The binder covers a patch of helices and loops on a response regulator transcription factor from Nocardiopsis, where acidic side chains lie near prolines and an exposed glycine. The binder is an antibody Fv. All structures and binding effects described here come from computation, not from measurement.

Target sequence, possibly a single domain: MQTHPWSPYAGPPLCPEAVEDLTERELQVLLLVASGYSNREISRRMTVTERTVKAHITRIFEKLGVESRVQAALTFVVSRCPACSALVAHDRAAADTAREA

Starting design: VH: EVQLQESGPSLVKPSQTLSLTCSVTGDSVTSGSWSWIRKFPGNKLEYMGYIGKRGSTLYHPSLKSRISITRDTSKNQHYLQLSSVTTEDTATYYCANIHKGYWGEGTLVTVSA VL: DIVLTQSPATLSVTPGDSVSLSCRASQSVLKLLHWYQQKSHESPRLLIKYASTLQSGIPSRFSGSGSGTDFTLSINSVETEDFGMYFCQQNRYQPKTFGGGTKLEIK

Modelled complex:
């Protein structure tokens, strides 16, 4: 019987299904955040102000229930890779499920 | 306009499997997460689980051993199966997409001998 | 599981009164708290998302406030069509949970 010897995620629970409640604009911003772009780079690519980018990011954090860009990016990744969910899970059952996928 | 409609038997005997269908029109069953929620006598609501955009499922821990949520994308339907039912499973069952705010009309399922 | 405690369990009012319904979470759900109305023999109707965002088609007499653990649904000048059950629902933690409800009834 093998348990995953480490679960690297110790932050708040992630809710990958919450990505569905993002507007298309918010999803575009989240993709760029997950790609590692700064607010300035995002504002340039989307032809909006940095203030507008910050407002989108604030709304994204509220909708996803996260407190950082790293957590937002992890939420996005898990939403695209269900098998990855055990790496951010808080219990053994979820970890075992992700290992099998 | 998006509409959700539950269908299935209204009476199920103890120890049998409760099987319900949710038919979705106006949106795709692959567009998001589709859920089953039930309302017990006494107005207690329970979120039973969902099937996600990419087909993964998440279930309420108390139901995990008895519940299955599946879908058929060609029919644009998703399904609830709850095995080994007892009278405590008597409830009104709703299918929903809680993120978009879509709810079916609900269907009362009574479990009795 | 996150317990959502709604109070009062029943609120008897006369149309035109203004009321506040409370929802308290057993731990912080940030703003991932939603409010539903359910009238007899109807499906739940989403009123408020994310503690305070009024949904399209919902009358402006409804409003929501709070974050973390303490949340309030307010109805300014209750109308006869507002009587029914009100539930809060949290989306931060699995399993997703509902409050026990507040029944708003005519005095």

Numbering runs sequentially along each chain, rather than by an antibody scheme. Binder residues are marked VH or VL, and unmarked residues belong to the target.

At the start, VH Y50, VL Q94 and VL K96 make polar contacts with E17. VH S33 hydrogen-bonds to E20, while VL K49 and VL Y50 engage D21. The starting design is the first running best.

## Serine at VH 54

VH R54, in CDR-H2, rests against R80 and P82, bringing positive charges close together. Is R to S at position 54 predicted to improve binding?

No; it comes out neither better nor worse. The serine only grazes P82 and VH S56 loses its packing there, while VH H99 gains contact with D21. Relief from repulsion may offset the lost packing. The running best stands.

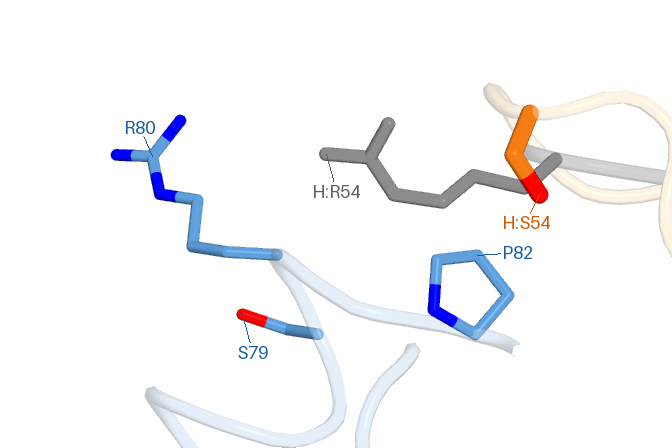
R to S at VH 54 beside S79, R80 and P82, with the old side chain gray, the new one orange and target residues blue. These views use one predicted model apiece and draw its polar contacts as dashes; a bond that most other predictions lack is treated as absent in the text.

## Valine at VH 54

Does replacing the same arginine, next to R80 and P82, through R to V at position 54 make the modelled binder less effective?

No, it is about equally effective. Valine packs on P82, and VH H99 again reaches D21. The long, charged side chain appears dispensable, but removing it brings no advantage, so arginine stays.

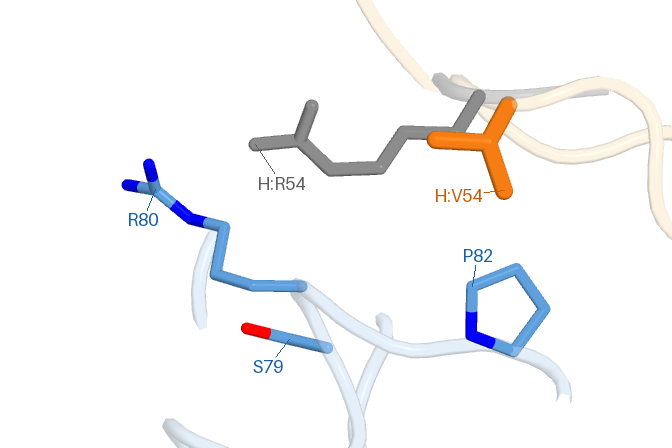
R to V at VH 54, with S79, R80 and P82.

## Glycine at VH 54, aspartate at VL 32

VH R54 touches R80 and P82, and VL L32, in CDR-L1, lies on G65. Do R to G at position 54 of VH and L to D at position 32 of VL together disrupt the predicted association?

Yes, severely, and neither is kept. No reliable bound arrangement emerges. Since VH 54 tolerates serine and valine, suspicion falls on placing a charge against G65 where a nonpolar side chain sat. Glycine could also loosen CDR-H2, however, and the effects cannot be separated.

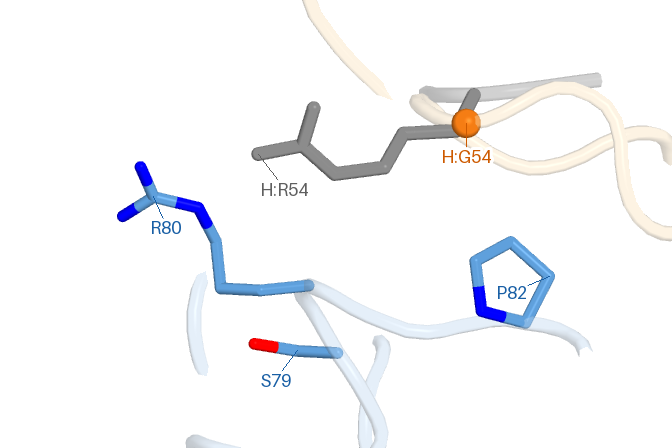
R to G at VH 54, with S79, R80 and P82.

## Asparagine at VH 32

VH G32, in CDR-H1, just brushes E20. In what direction, if any, would G to N at position 32 move computed binding?

Downward, and the design is dropped. Asparagine makes similarly faint contact with E20, and the binder shifts on the target. That local contact does not explain the loss.

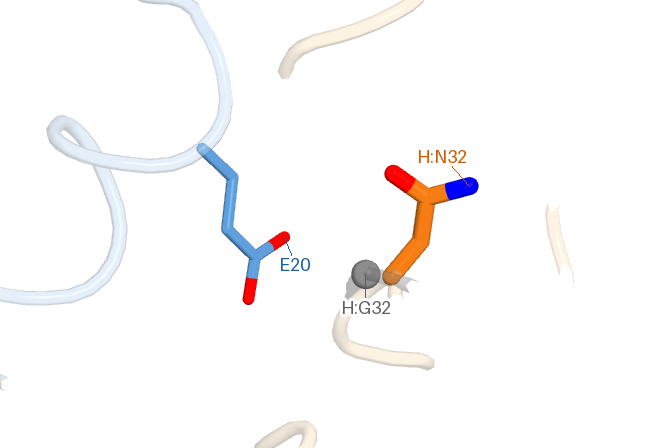
G to N at VH 32, with E20.

## Tyrosine at VH 99

VH H99, in CDR-H3, packs against E17. Does H to Y at position 99 represent an improvement in predicted binding?

Yes, and this design becomes the running best. Tyrosine keeps the E17 contact and extends across A18 and D21. Its larger ring probably covers more of this helix, with a hydroxyl suited to the acidic surroundings.

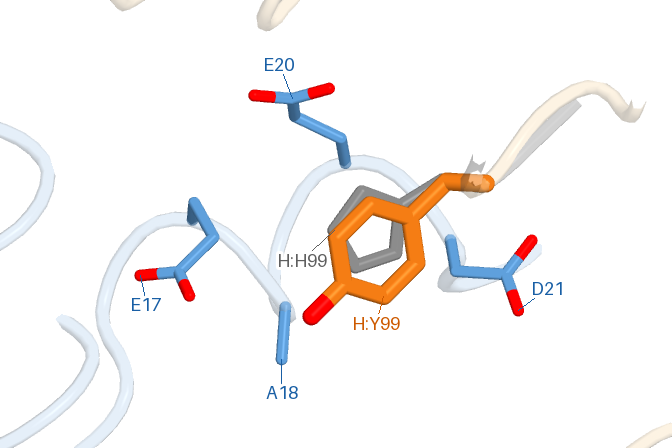
H to Y at VH 99, with E17, A18, E20 and D21.

## Glutamine at VL 93

VL Y93, in CDR-L3, sits against P13. Is Y to Q at position 93 expected to make the binder less effective?

Yes, less effective, so tyrosine stays. Glutamine hardly reaches P13, and VH R54 also loses its packing on P82. Aromatic rings pair well with proline rings, and a flexible amide is probably a poor replacement.

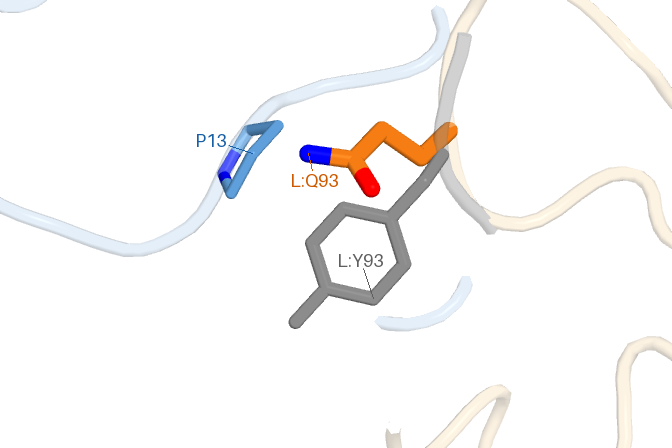
Y to Q at VL 93, with P13.

## Tyrosine at VL 92

VL R92 lightly touches P12, P13, C15 and G65. Does R to Y at position 92 disrupt association in the model?

Yes, greatly, and the substitution is discarded. The binder has no convincing placement on the target. The arginine's faint contacts do not account for so large a loss; perhaps a rigid ring fits badly here or alters the shape of CDR-L3.

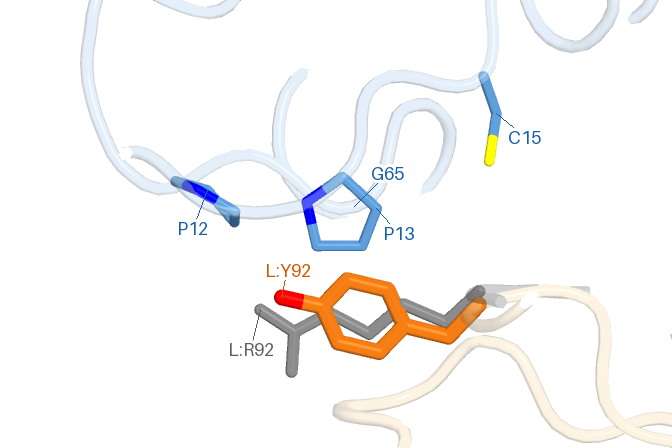
R to Y at VL 92, laid onto the earlier design's pose, with P12, P13, C15 and G65.

## Arginine at VH 32, glutamate at VH 56

VH G32 grazes E20, and VH S56 packs on P82. Which way, if at all, would G to R at position 32 together with S to E at position 56 move predicted binding?

Upward, and both join VH Y99 in the running best. The arginine still only grazes E20, and the glutamate packs on P82. Elsewhere, VH N97 gains a hydrogen bond to E20, while VL Q94 loses its bond to E17. A positive charge near the acidic helix might help where neutral asparagine did not, but neither substitution is tested alone, so neither can take the credit.

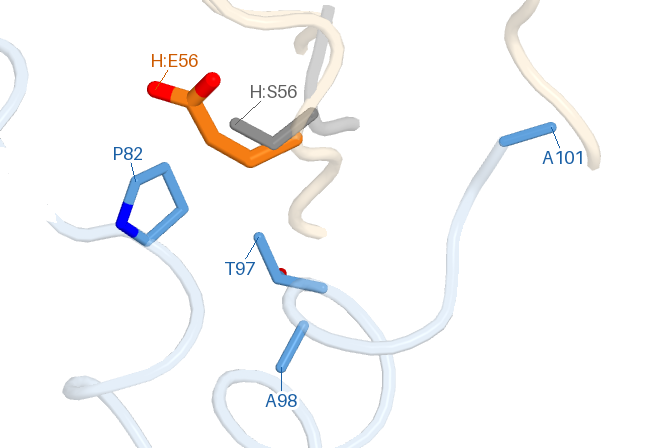
S to E at VH 56, with P82, T97, A98 and A101.

## Histidine at VL 94

VL Q94 now makes only light contact with C15 and E17. Does Q to H at position 94 improve modelled binding?

No; binding is essentially level, and glutamine is retained. Histidine holds no lasting contact with the target, which suggests that this position contributes little in the running best.

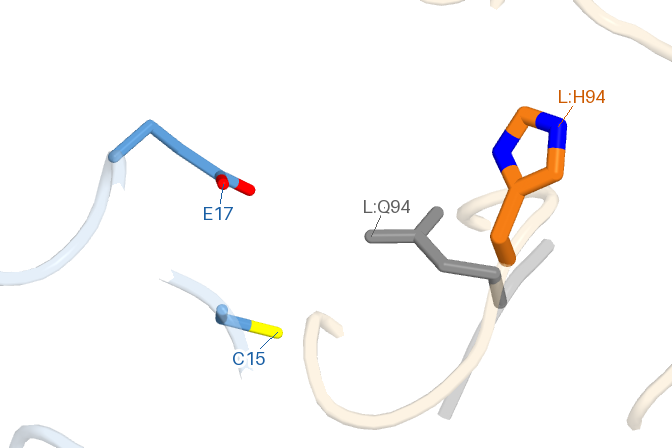
Q to H at VL 94, with C15 and E17.

## Asparagine at VL 30

VL L30, in CDR-L1, rests on G65. Does L to N at position 30 leave the binder less effective, as computed?

No, it is about as effective. Asparagine merely skims G65 and E67, so the leucine's packing seems to matter little. The running best is unchanged.

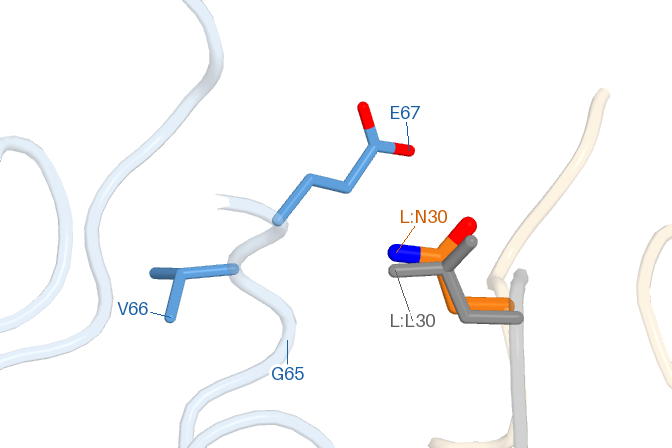
L to N at VL 30, with G65, V66 and E67.

## Phenylalanine at VL 93

VL Y93 lies against P13. Is Y to F at position 93 predicted to disrupt association?

No, association is largely unaffected. Phenylalanine packs on P13 too, and VL Q94 regains its hydrogen bond to E17. Set beside the glutamine result, this suggests that the ring matters and the hydroxyl does not. With nothing gained, tyrosine remains.

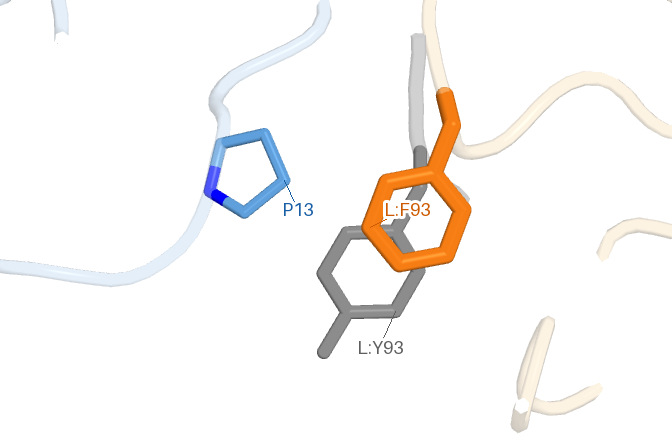
Y to F at VL 93, with P13.

## Tryptophan at VL 50

VL Y50, in CDR-L2, hydrogen-bonds to D21 and packs against D21 and K63. In what direction, if any, would Y to W at position 50 shift expected binding?

Downward, so it is not adopted. Tryptophan keeps the packing and also reaches R59, but the hydrogen bond is gone. A well-placed hydroxyl for D21 appears to be worth more than extra aromatic surface.

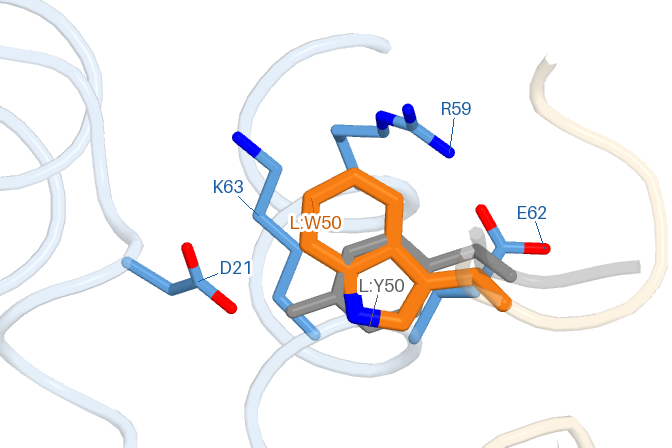
Y to W at VL 50, with D21, R59, E62 and K63.

## Histidine at VH 99, asparagine at VL 53

In the running best, VH Y99 hydrogen-bonds to E17 and packs along E17, A18, E20 and D21, while VL T53 has no consistent target contact. Do Y to H at position 99 of VH and T to N at position 53 of VL improve predicted binding?

No, they are a regression, and both are set aside. Histidine touches the same residues but lacks the hydrogen bond, and asparagine brushes R59. VL K31 loses a salt bridge with E62 and VL Y50 its packing on D21, although VL Q94 bonds to E17 again. The earlier comparison at VH 99 points to the loss of tyrosine as a likely cause, though the asparagine may contribute.

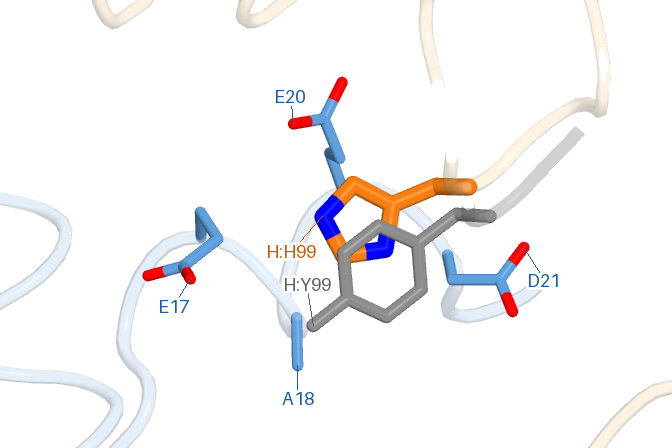
Y to H at VH 99, with E17, A18, E20 and D21.

## Methionine at VL 32

VL L32 packs against G65. Does L to M at position 32 make the modelled binder less effective?

No, the two are about equal, and leucine stays. Methionine covers G65 and reaches L64 as well. Either nonpolar side chain seems to suit this spot, consistent with the suspicion about aspartate, though not proof of it.

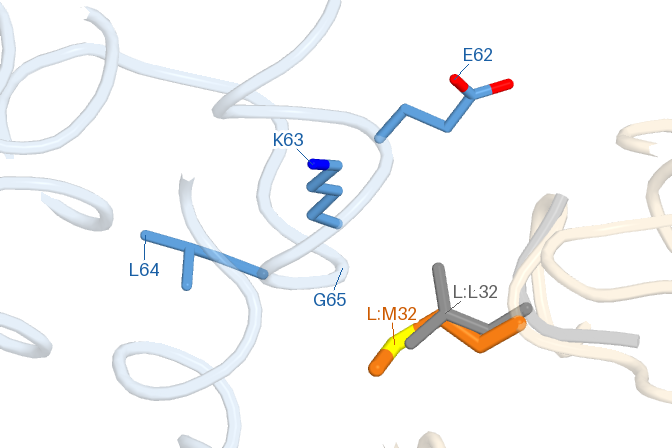
L to M at VL 32, with E62, K63, L64 and G65.

## Serine at VL 30

VL L30 sits on G65. Would L to S at position 30 disrupt the computed association?

No, it stays much the same, as does the running best. Serine has no stable target contact, but VL R92 hydrogen-bonds to the backbone of G65 and VL Q94 to E17. These bonds may compensate, or, as asparagine suggests, the leucine may simply add little.

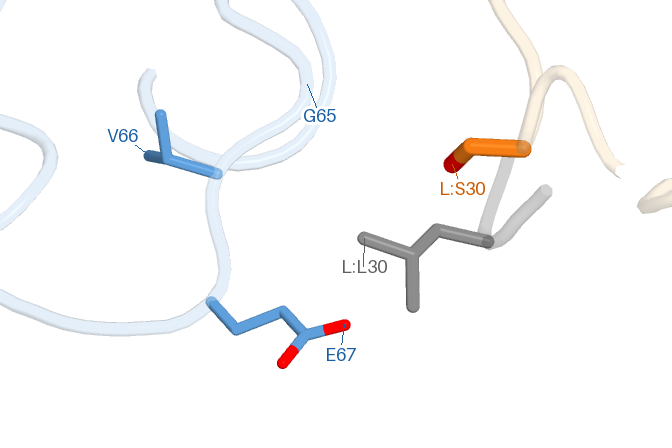
L to S at VL 30, with G65, V66 and E67.

## What the target favors

The best design overall carries three VH substitutions: G to R at position 32, S to E at position 56 and H to Y at position 99. It is predicted to bind far better than the start, with a confidently modelled interface.

Its sequence: VH: EVQLQESGPSLVKPSQTLSLTCSVTGDSVTSRSWSWIRKFPGNKLEYMGYIGKRGETLYHPSLKSRISITRDTSKNQHYLQLSSVTTEDTATYYCANIYKGYWGEGTLVTVSA VL: DIVLTQSPATLSVTPGDSVSLSCRASQSVLKLLHWYQQKSHESPRLLIKYASTLQSGIPSRFSGSGSGTDFTLSINSVETEDFGMYFCQQNRYQPKTFGGGTKLEIK

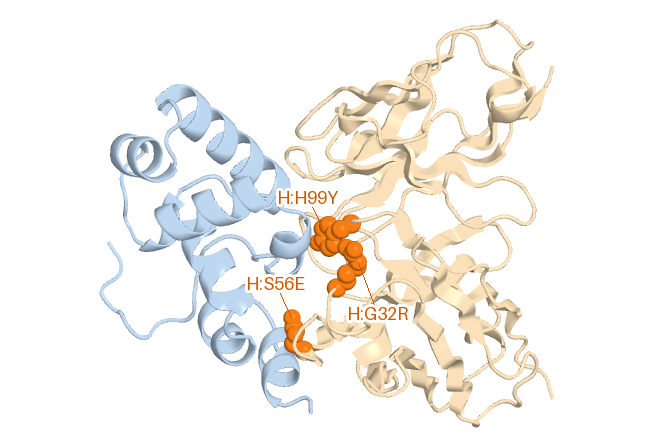
The whole final complex, with the target pale blue, the binder pale orange and side chains that differ from the start as orange spheres.

The predictions favor hydrogen-bonding groups and positive charges around the acidic helix bearing E17, E20 and D21. The clearest evidence is for tyrosine at VH 99 and VL 50, each combining packing with a hydrogen bond. Around them, VH Y50 and VL K96 engage E17, VH S33 and VH N97 engage E20, and VL K49 pairs with D21, while VL K31 reaches E62 further along the chain. These supporting residues are never varied, so their roles rest on the modelled contacts alone.

On the neighbouring loops, the predictions favor an aromatic ring at VL 93 against P13 and leucine or methionine at VL 32 against G65. VH R32 and VH E56 are supported only as a pair. VH 54, VL 30 and VL 94 tolerate the single substitutions tried.

The predictions argue against tyrosine at VL 92, glutamine at VL 93, tryptophan at VL 50, asparagine at VH 32, a return to histidine at VH 99, and glycine at VH 54 combined with aspartate at VL 32.